# A nanobody against the strands of an acyl-CoA thioesterase

A glutamate stands out on one strand of this target, an acyl-CoA thioesterase from Lachnospiraceae, because the starting nanobody runs its CDR3 alongside it and hydrogen bonds to it through the backbone.

Target sequence: MTKEEIKARVESNGFAKHIGIEILEADQGHAAGRIVLAPIHGNPIGSIHGGCIFTLVDTIAGTAFVSTGKSCTTLSSNIDFLNAAIKSKVLTARAEPVRIGNHIAVFDVRVTDERNVLIARASVTFYVLNSK

Starting nanobody: DVQLVESGGGLVQPGGSLRLSCAYSGSISNIHIVDWYRQAPGKERELVAGIIRRSGGYADSTNYADSVKGRFTISRDSAKNTVYLQMNSLKPEDTAVYYCNAKKEEDFRRINYWGQGTQVTVSS

Here is the predicted structure of the unmutated complex.
């Protein structure tokens, strides 16, 4: 898929669009994307919702996988929330492949803010959909 | 590569105004975040203001340090590839070297570029 086709795929996802996920790069099993933080991303205490961070992670990992020309569905994921994004303005997720097999693919994702503070890390496992 | 050139610094009396410019050139298509930092003698460099270009037709996102809110305004002129910092109601504590920082996303990495700085001195 071209970079433009990949961006269009994410923009057609209503939930990803609602939280404002932007794709920065996607190629050969790697992807980067971000959210410019706004009040809608915060919980009542002012920290960023963990579910919002996870949506960014899942979207960018999925983008990384489809950049290889294959399709997928999420099998499982594990995420560690390492720092509160209390004064963060932008969250950036970067996904890279750990392994892309015939049936299972695993990606590592790191989320940093604009000061390079590590906000979260995750592993995302996909079931590979080979039908075309 | 990206080059940053700051200008507009100088000596000004308390209550005065200055406008700083940060002109960027080179491979600039992937620059999304431009920040102004300042460093007073003997102090750590601190963020003053930032501007984030958003996709999808959304307006730029801006942010400010508490110490400058209401007095400083950051803006971007995309036609000139320049970010401005309008500094009003200047105080002696605003005296510092002001640095422009641009963040570029390329090859799945964030690359930081810094200008050489411009001196702002607020004194009677």
């Amino acid at each position: 898929m071209t970079k433009e086709e990949i961006k269009a795929r994410v923009e057609s996802n209503g939930f990803a669009k609602h939280i404002g996920i932007e794709i920065l790069e996607a190629d050969q099993g790697h992807a980067a994307g971000r959210i410019v933080l706004a009040p809608i991303h915060g919980n009542p205490i002012g920290s960023i919702h963990g579910g919002c961070i996870f949506t960014l992670v899942d979207t960018i990992a999925g983008t990384a996988f489809v950049s290889t020309g294959k399709s997928c569905t999420t099998l499982s994921s594990n995420i560690d929330f390492l720092n509160a994004a209390i004064k963060s303005k932008v969250l950036t997720a970067r996904a890279e492949p750990v392994r892309i097999g015939n049936h299972i693919a695993v990606f590592d994702v790191r989320v940093t803010d604009e000061r390079n503070v590590l906000i979260a890390r995750a592993s995302v496992t996909f079931y590979v959909l080979n039908s075309k | 590569d990206v080059q940053l050139v700051e200008s507009g610094g100088g000596l000004v009396q308390p209550g005065g105004s200055l406008r700083l410019s940060c002109a960027y050139s080179g491979s600039i298509s992937n620059i999304h975040i431009v920040d102004w930092y300042r460093q007073a003698p003997g102090k750590e460099r601190e963020l003053v203001a930032g501007i984030i270009r958003r996709s999808g037709g959304y307006a730029d996102s801006t942010n400010y340090a508490d110490s400058v809110k209401g007095r400083f305004t950051i803006s971007r002129d995309s036609a000139k590839n320049t970010v401005y910092l309008q500094m009003n109601s200047l105080k002696p504590e605003d005296t510092a070297v002001y640095y422009c920082n641009a963040k570029k996303e390329e090859d799945f990495r964030r690359i930081n570029y810094w200008g050489q700085g411009t001196q702002v001195t607020v004194s009677s």

That glutamate is the target's Glu25, with Leu24 and Arg94 nearby, while CDR2 lies over the target's Glu22, Arg34 and Val36. Numbering is sequential along each chain, with no antibody scheme. Every structure and every change in binding here is computed, not measured. Each mutant is made from the best design so far and compared with it.

## The loops over Leu24 and Glu25

With H32F and R54G, computed binding goes down. The nanobody's His32 normally rests on target Leu24 and Arg34, and its Arg54 on target Val36. The mutant has no reliable pose, and either the larger ring or the missing side chain could be responsible.

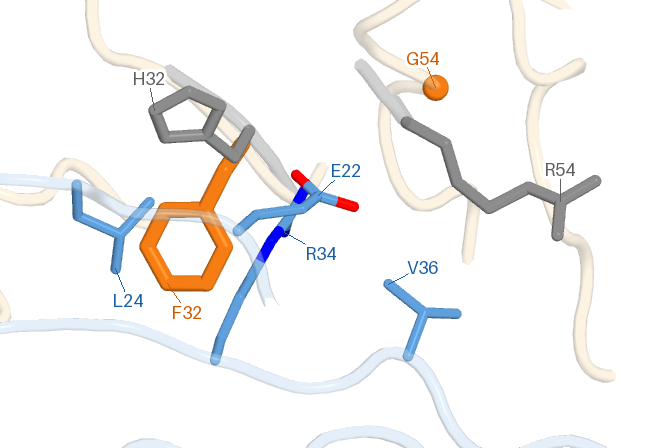
H32F and R54G, overlaid on the earlier pose near target Glu22, Leu24, Arg34 and Val36, with old side chains gray, new ones orange and target residues blue. In every panel, a dashed line is a polar contact in that particular model; only those that persist from model to model count as bonds in the text.

K103L with F108L is predicted to diminish binding sharply. Lys103 only grazes target Glu114, but Phe108 lies against target Glu25, Ala26, His30 and Ala31 while its backbone bonds to Glu25. Leucine may cover that patch less well than a flat ring, though the mutant cannot be placed confidently and the two effects are inseparable.

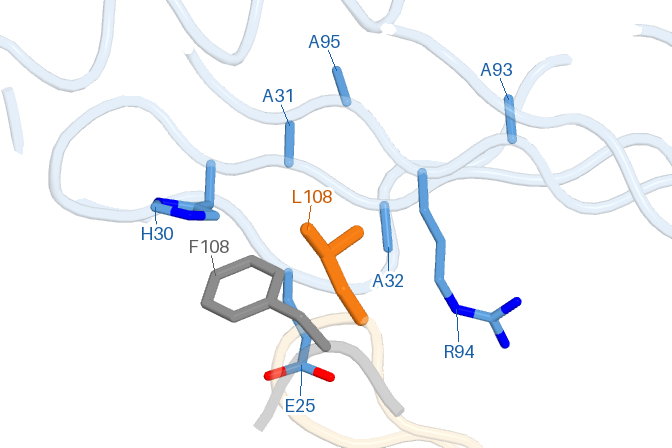
F108L, overlaid on the earlier pose near target Glu25, His30, Ala31 and Arg94.

R53P with E106S scores above the best design so far, and both are kept. Pro53 preserves the backbone hydrogen bond to target Arg34, while Ser106 gives up the one to target Glu25. Elsewhere, His32 gains a backbone bond to Arg34, and Glu105 settles against target Glu25 and Ala32. Removing a positive charge near Arg34 or a negative one near Glu25 could favor this closer fit.

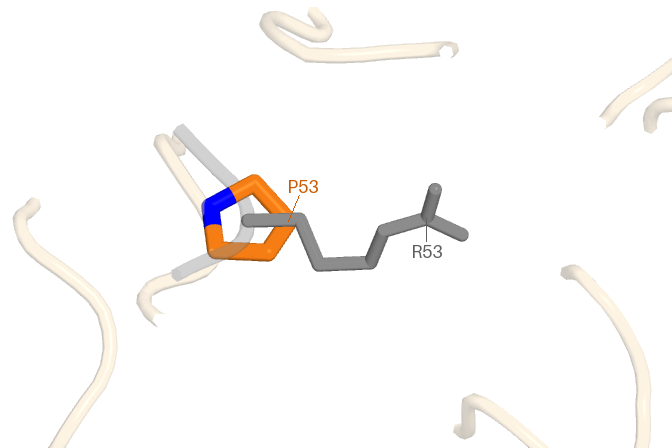
R53P, with no target residue close enough to draw.

## CDR3 near Arg94 and Glu114

N112D is expected to help, and it is carried forward. Neither asparagine nor aspartate touches the target steadily, so any effect is probably indirect. The nanobody's Arg110 is no longer close to the like charge of target Arg94, though it also loses its bond to the backbone of target Asp113 and its packing on Glu114.

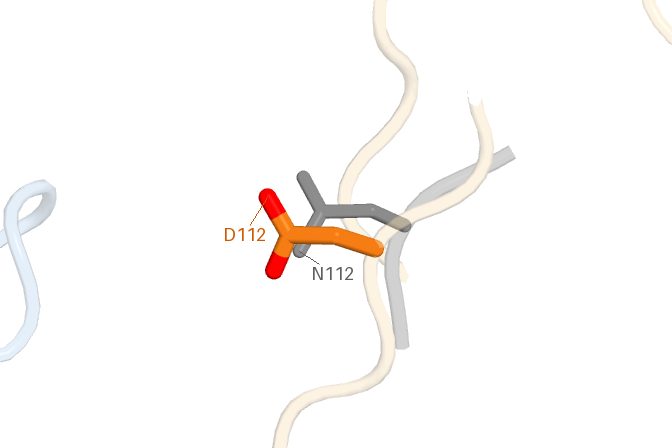
N112D, with no target residue near enough to be shown.

Computed binding falls steeply with R109L and R110L. Arg109 only brushes target Arg94, whereas Arg110 at this stage hydrogen bonds to the backbone of target Glu114. A leucine side chain cannot donate such a bond, which may contribute, but the mutant gives no dependable pose.

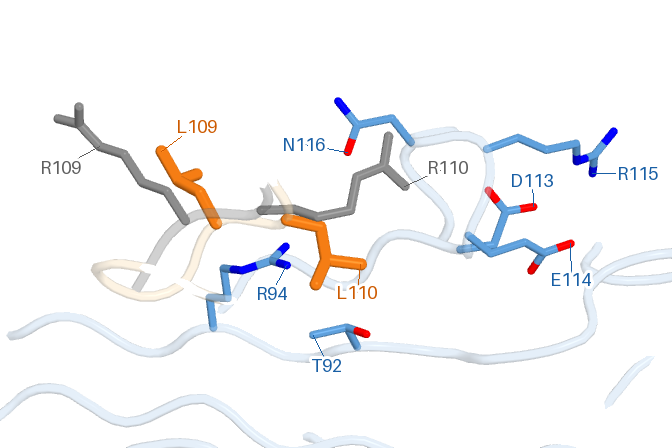
R109L and R110L, overlaid on the earlier pose near target Arg94, Asp113, Glu114 and Asn116.

P53F with R110Q is predicted to boost binding, and this becomes the best design so far. Phe53 retains the backbone bond to target Arg34. Gln110 still bonds to the backbone of target Glu114, so that contact needs no positive charge.

Around them, Arg54 gains a salt bridge with target Glu22, Lys103 packs against Glu114, and Phe108 adds a backbone bond to target Arg94. Ser55 loses its bonds to Glu22, and His32 its backbone bond to Arg34. Neither mutation alone can be credited.

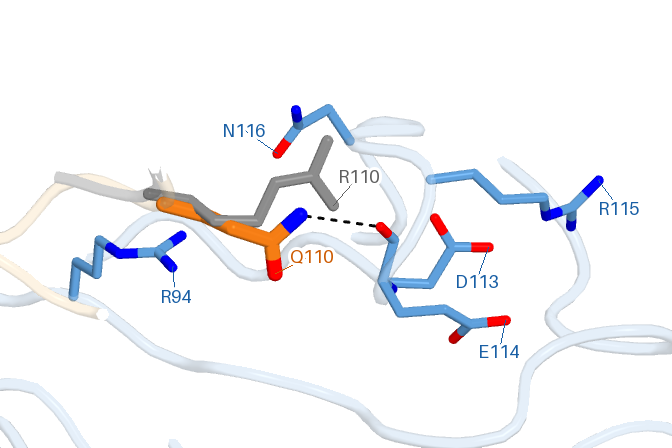
R110Q beside target Arg94, Asp113, Glu114 and Asn116.

## CDR2 at Glu22 and Val36

S55T with S106N leaves computed binding about level, so neither is adopted. Ser55 hardly reaches target Glu22, while Thr55 bonds to it through both side chain and backbone. Asn106 stays as marginal to target Glu25 as the serine, and Lys103 comes off target Glu114. The added hydrogen bonds bring no net predicted gain.

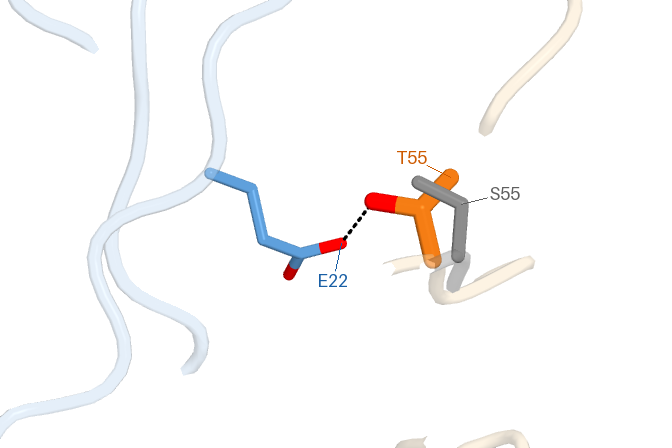
S55T beside target Glu22.

The I52Y and R109K mutant ranks far worse. Tyr52 keeps the isoleucine's contacts with target Val36 and Val90 and also reaches Lys89, while Lys109 remains peripheral to target Arg94. His32 and Ser55 recover their hydrogen bonds, and Lys103 loses its packing. Tyrosine may be too bulky for the valine patch, but the contacts do not explain so large a drop.

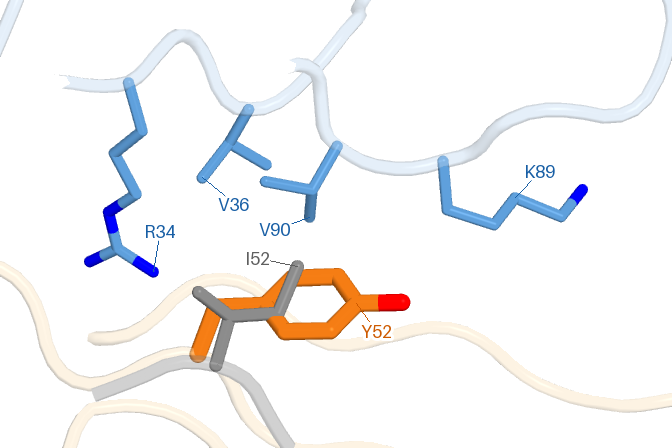
I52Y among target Arg34, Val36, Lys89 and Val90.

## The surface around Leu24

H32F with E105D is expected to hurt badly. In the best design so far, both His32 and Glu105 lean on target Leu24. Glu105 also packs on target Glu25 and Ala32 and forms a salt bridge with Arg94. With both replaced, no convincing pose emerges.

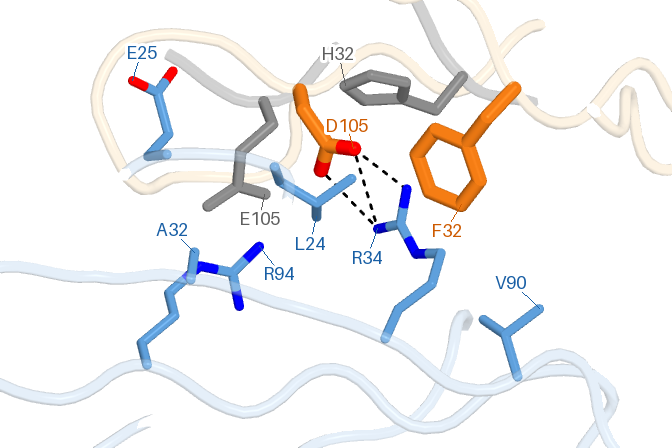
E105D and H32F near target Leu24, Glu25, Ala32, Arg34 and Arg94.

E105D alone also lowers computed binding, though less severely. Asp105 keeps the Arg94 salt bridge and the Leu24 contact, and stays near the like charge of Glu25. It no longer packs on Glu25 or Ala32, and Lys103 leaves target Glu114. Glutamate's extra methylene therefore seems to supply useful packing, and the comparison suggests that H32F adds harm of its own in the double mutant.

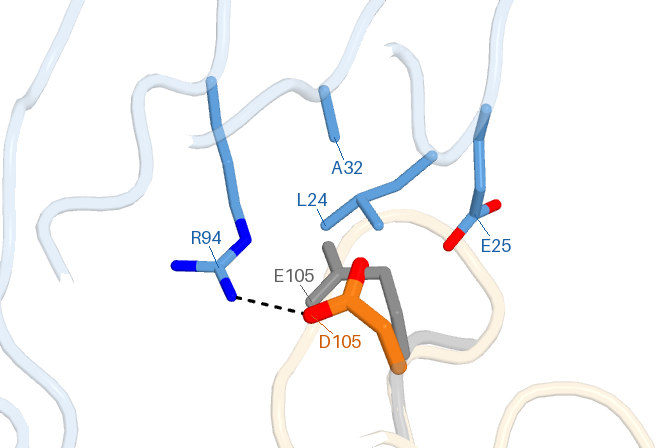
E105D among target Leu24, Glu25, Ala32 and Arg94.

## The valine and alanine patches

I52D with F108L scores far below the best design so far, and its placement is uncertain. Aspartate would put a charge where Ile52 meets target Val36 and Val90, and leucine removes the ring lying on target Ala26, His30 and Ala31. Either could be costly.

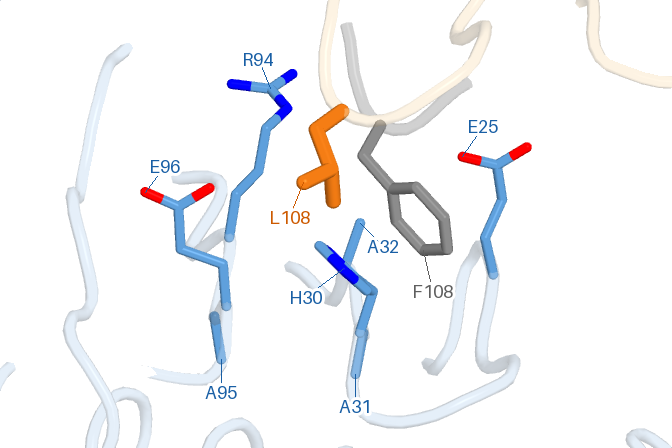
F108L, overlaid on the earlier pose near target Glu25, His30, Ala31 and Arg94.

For R54H with R109Y, computed binding goes down a long way. Arg54 pairs with target Glu22 and lies on Val36, while Arg109 scarcely meets target Arg94. Histidine is shorter and mostly neutral, so it probably cannot do both of the jobs of Arg54. Without a trustworthy pose, the tyrosine's share is unknown.

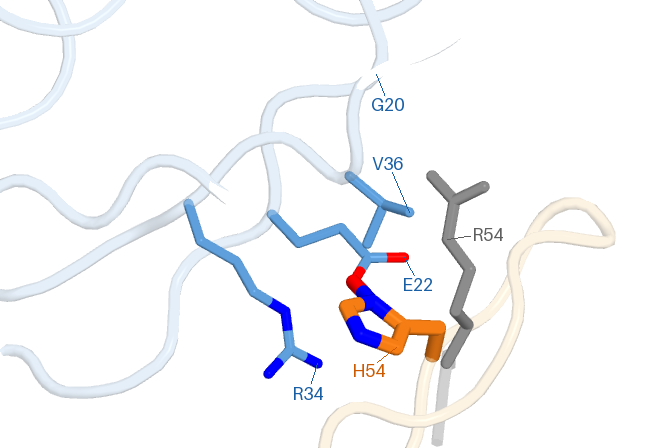
R54H near target Gly20, Glu22, Arg34 and Val36.

R54K by itself is predicted to diminish binding greatly. It too lacks a reliable pose, although the positive charge is preserved. Pairing with target Glu22 while covering Val36 appears to require arginine's reach and its flat guanidinium group, which offers several hydrogen bond donors. That reading also fits the glycine and histidine mutants.

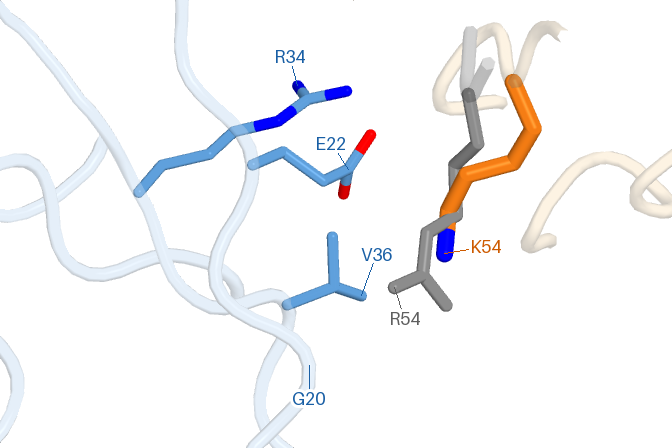
R54K, overlaid on the earlier pose near target Gly20, Glu22, Arg34 and Val36.

## Lys89 and the CDR3 contacts

The mutant carrying D35Y and F108Y ranks much worse. Tyr35 cannot form the salt bridge that Asp35 makes with target Lys89, and Tyr108 brings a hydroxyl to the patch around target His30 and Ala31, where there may be no room for it. No firm pose is available to tell these explanations apart.

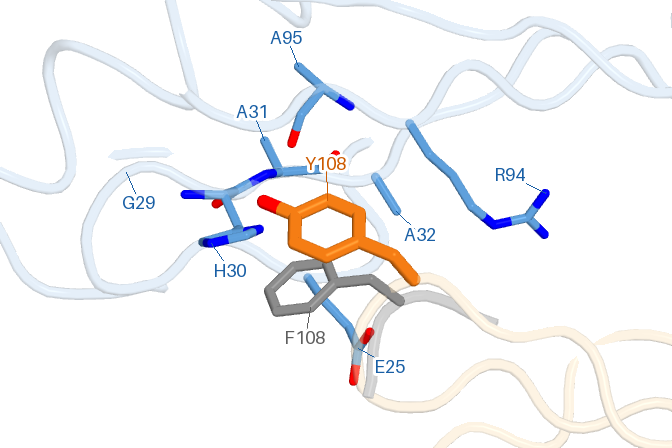
F108Y, overlaid on the earlier pose near target Glu25, Gly29, His30, Ala31 and Arg94.

G50Y with F108L is expected to hurt considerably. Gly50 just skirts target Lys89, so a tyrosine could crowd that spot, and position 108 again loses its ring. Like the other Leu108 mutants, this one cannot be positioned with confidence.

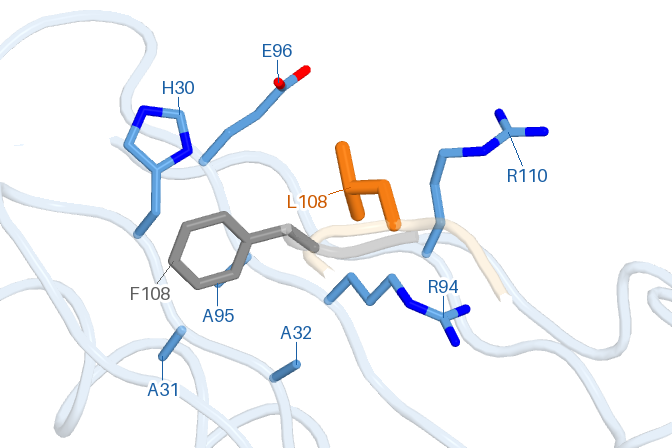
F108L, overlaid on the earlier pose near target His30, Ala31, Ala32 and Arg94.

Combining H32F and Q110E sends computed binding far down and leaves no credible pose. The His32 contact with target Leu24 is altered again. Glutamate also lacks the amide donor that Gln110 can offer the backbone of target Glu114, and it brings a negative charge near that acidic residue. Both mutations may contribute.

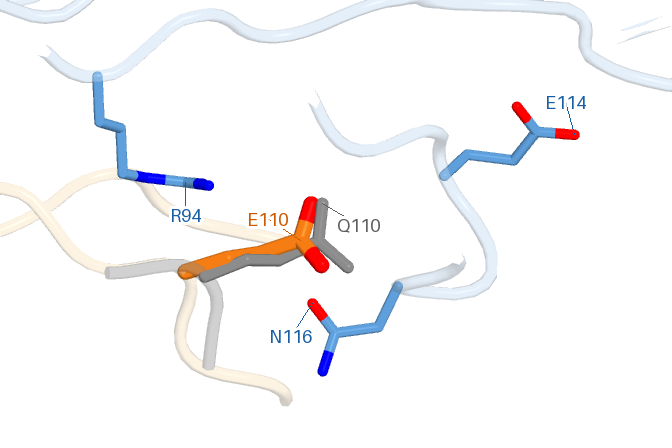
Q110E, overlaid on the earlier pose near target Arg94, Glu114 and Asn116.

## What this target wants

The best design overall carries R53F, E106S, R110Q and N112D. It ranks far better than the start in predicted binding, and its modelled interface is moderately confident.

Final nanobody: DVQLVESGGGLVQPGGSLRLSCAYSGSISNIHIVDWYRQAPGKERELVAGIIFRSGGYADSTNYADSVKGRFTISRDSAKNTVYLQMNSLKPEDTAVYYCNAKKESDFRQIDYWGQGTQVTVSS

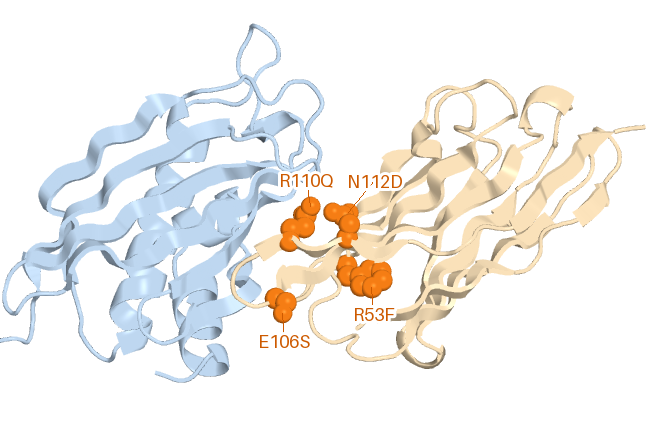
The final complex, with the target pale blue, the nanobody pale orange and the side chains that differ from the start as orange spheres.

The clearest predicted preferences, each isolated by a single mutation, are at three nanobody positions. Arginine beats lysine at 54, against target Glu22 and Val36. Glutamate beats aspartate at 105, reaching across target Leu24 and Ala32 to Arg94. Aspartate beats asparagine at 112, without a steady contact.

Less directly, the predictions favor keeping Phe108 on the target's Ala26, His30 and Ala31, along with the CDR3 backbone bonds to Glu25 and Arg94. They also favor His32 on target Leu24, a compact hydrophobic side chain at 52 on the valines, Asp35 opposite target Lys89, and a hydrogen bond donor such as glutamine at 110. These positions were only changed in pairs. Position 53, which bonds through its backbone, and the marginal position 106 look more tolerant.

The predictions argue against shortening the charged side chains at 54 and 105, adding bulk at 32, 50 or 52, replacing the phenyl ring at 108, and putting leucine or an acid at 110.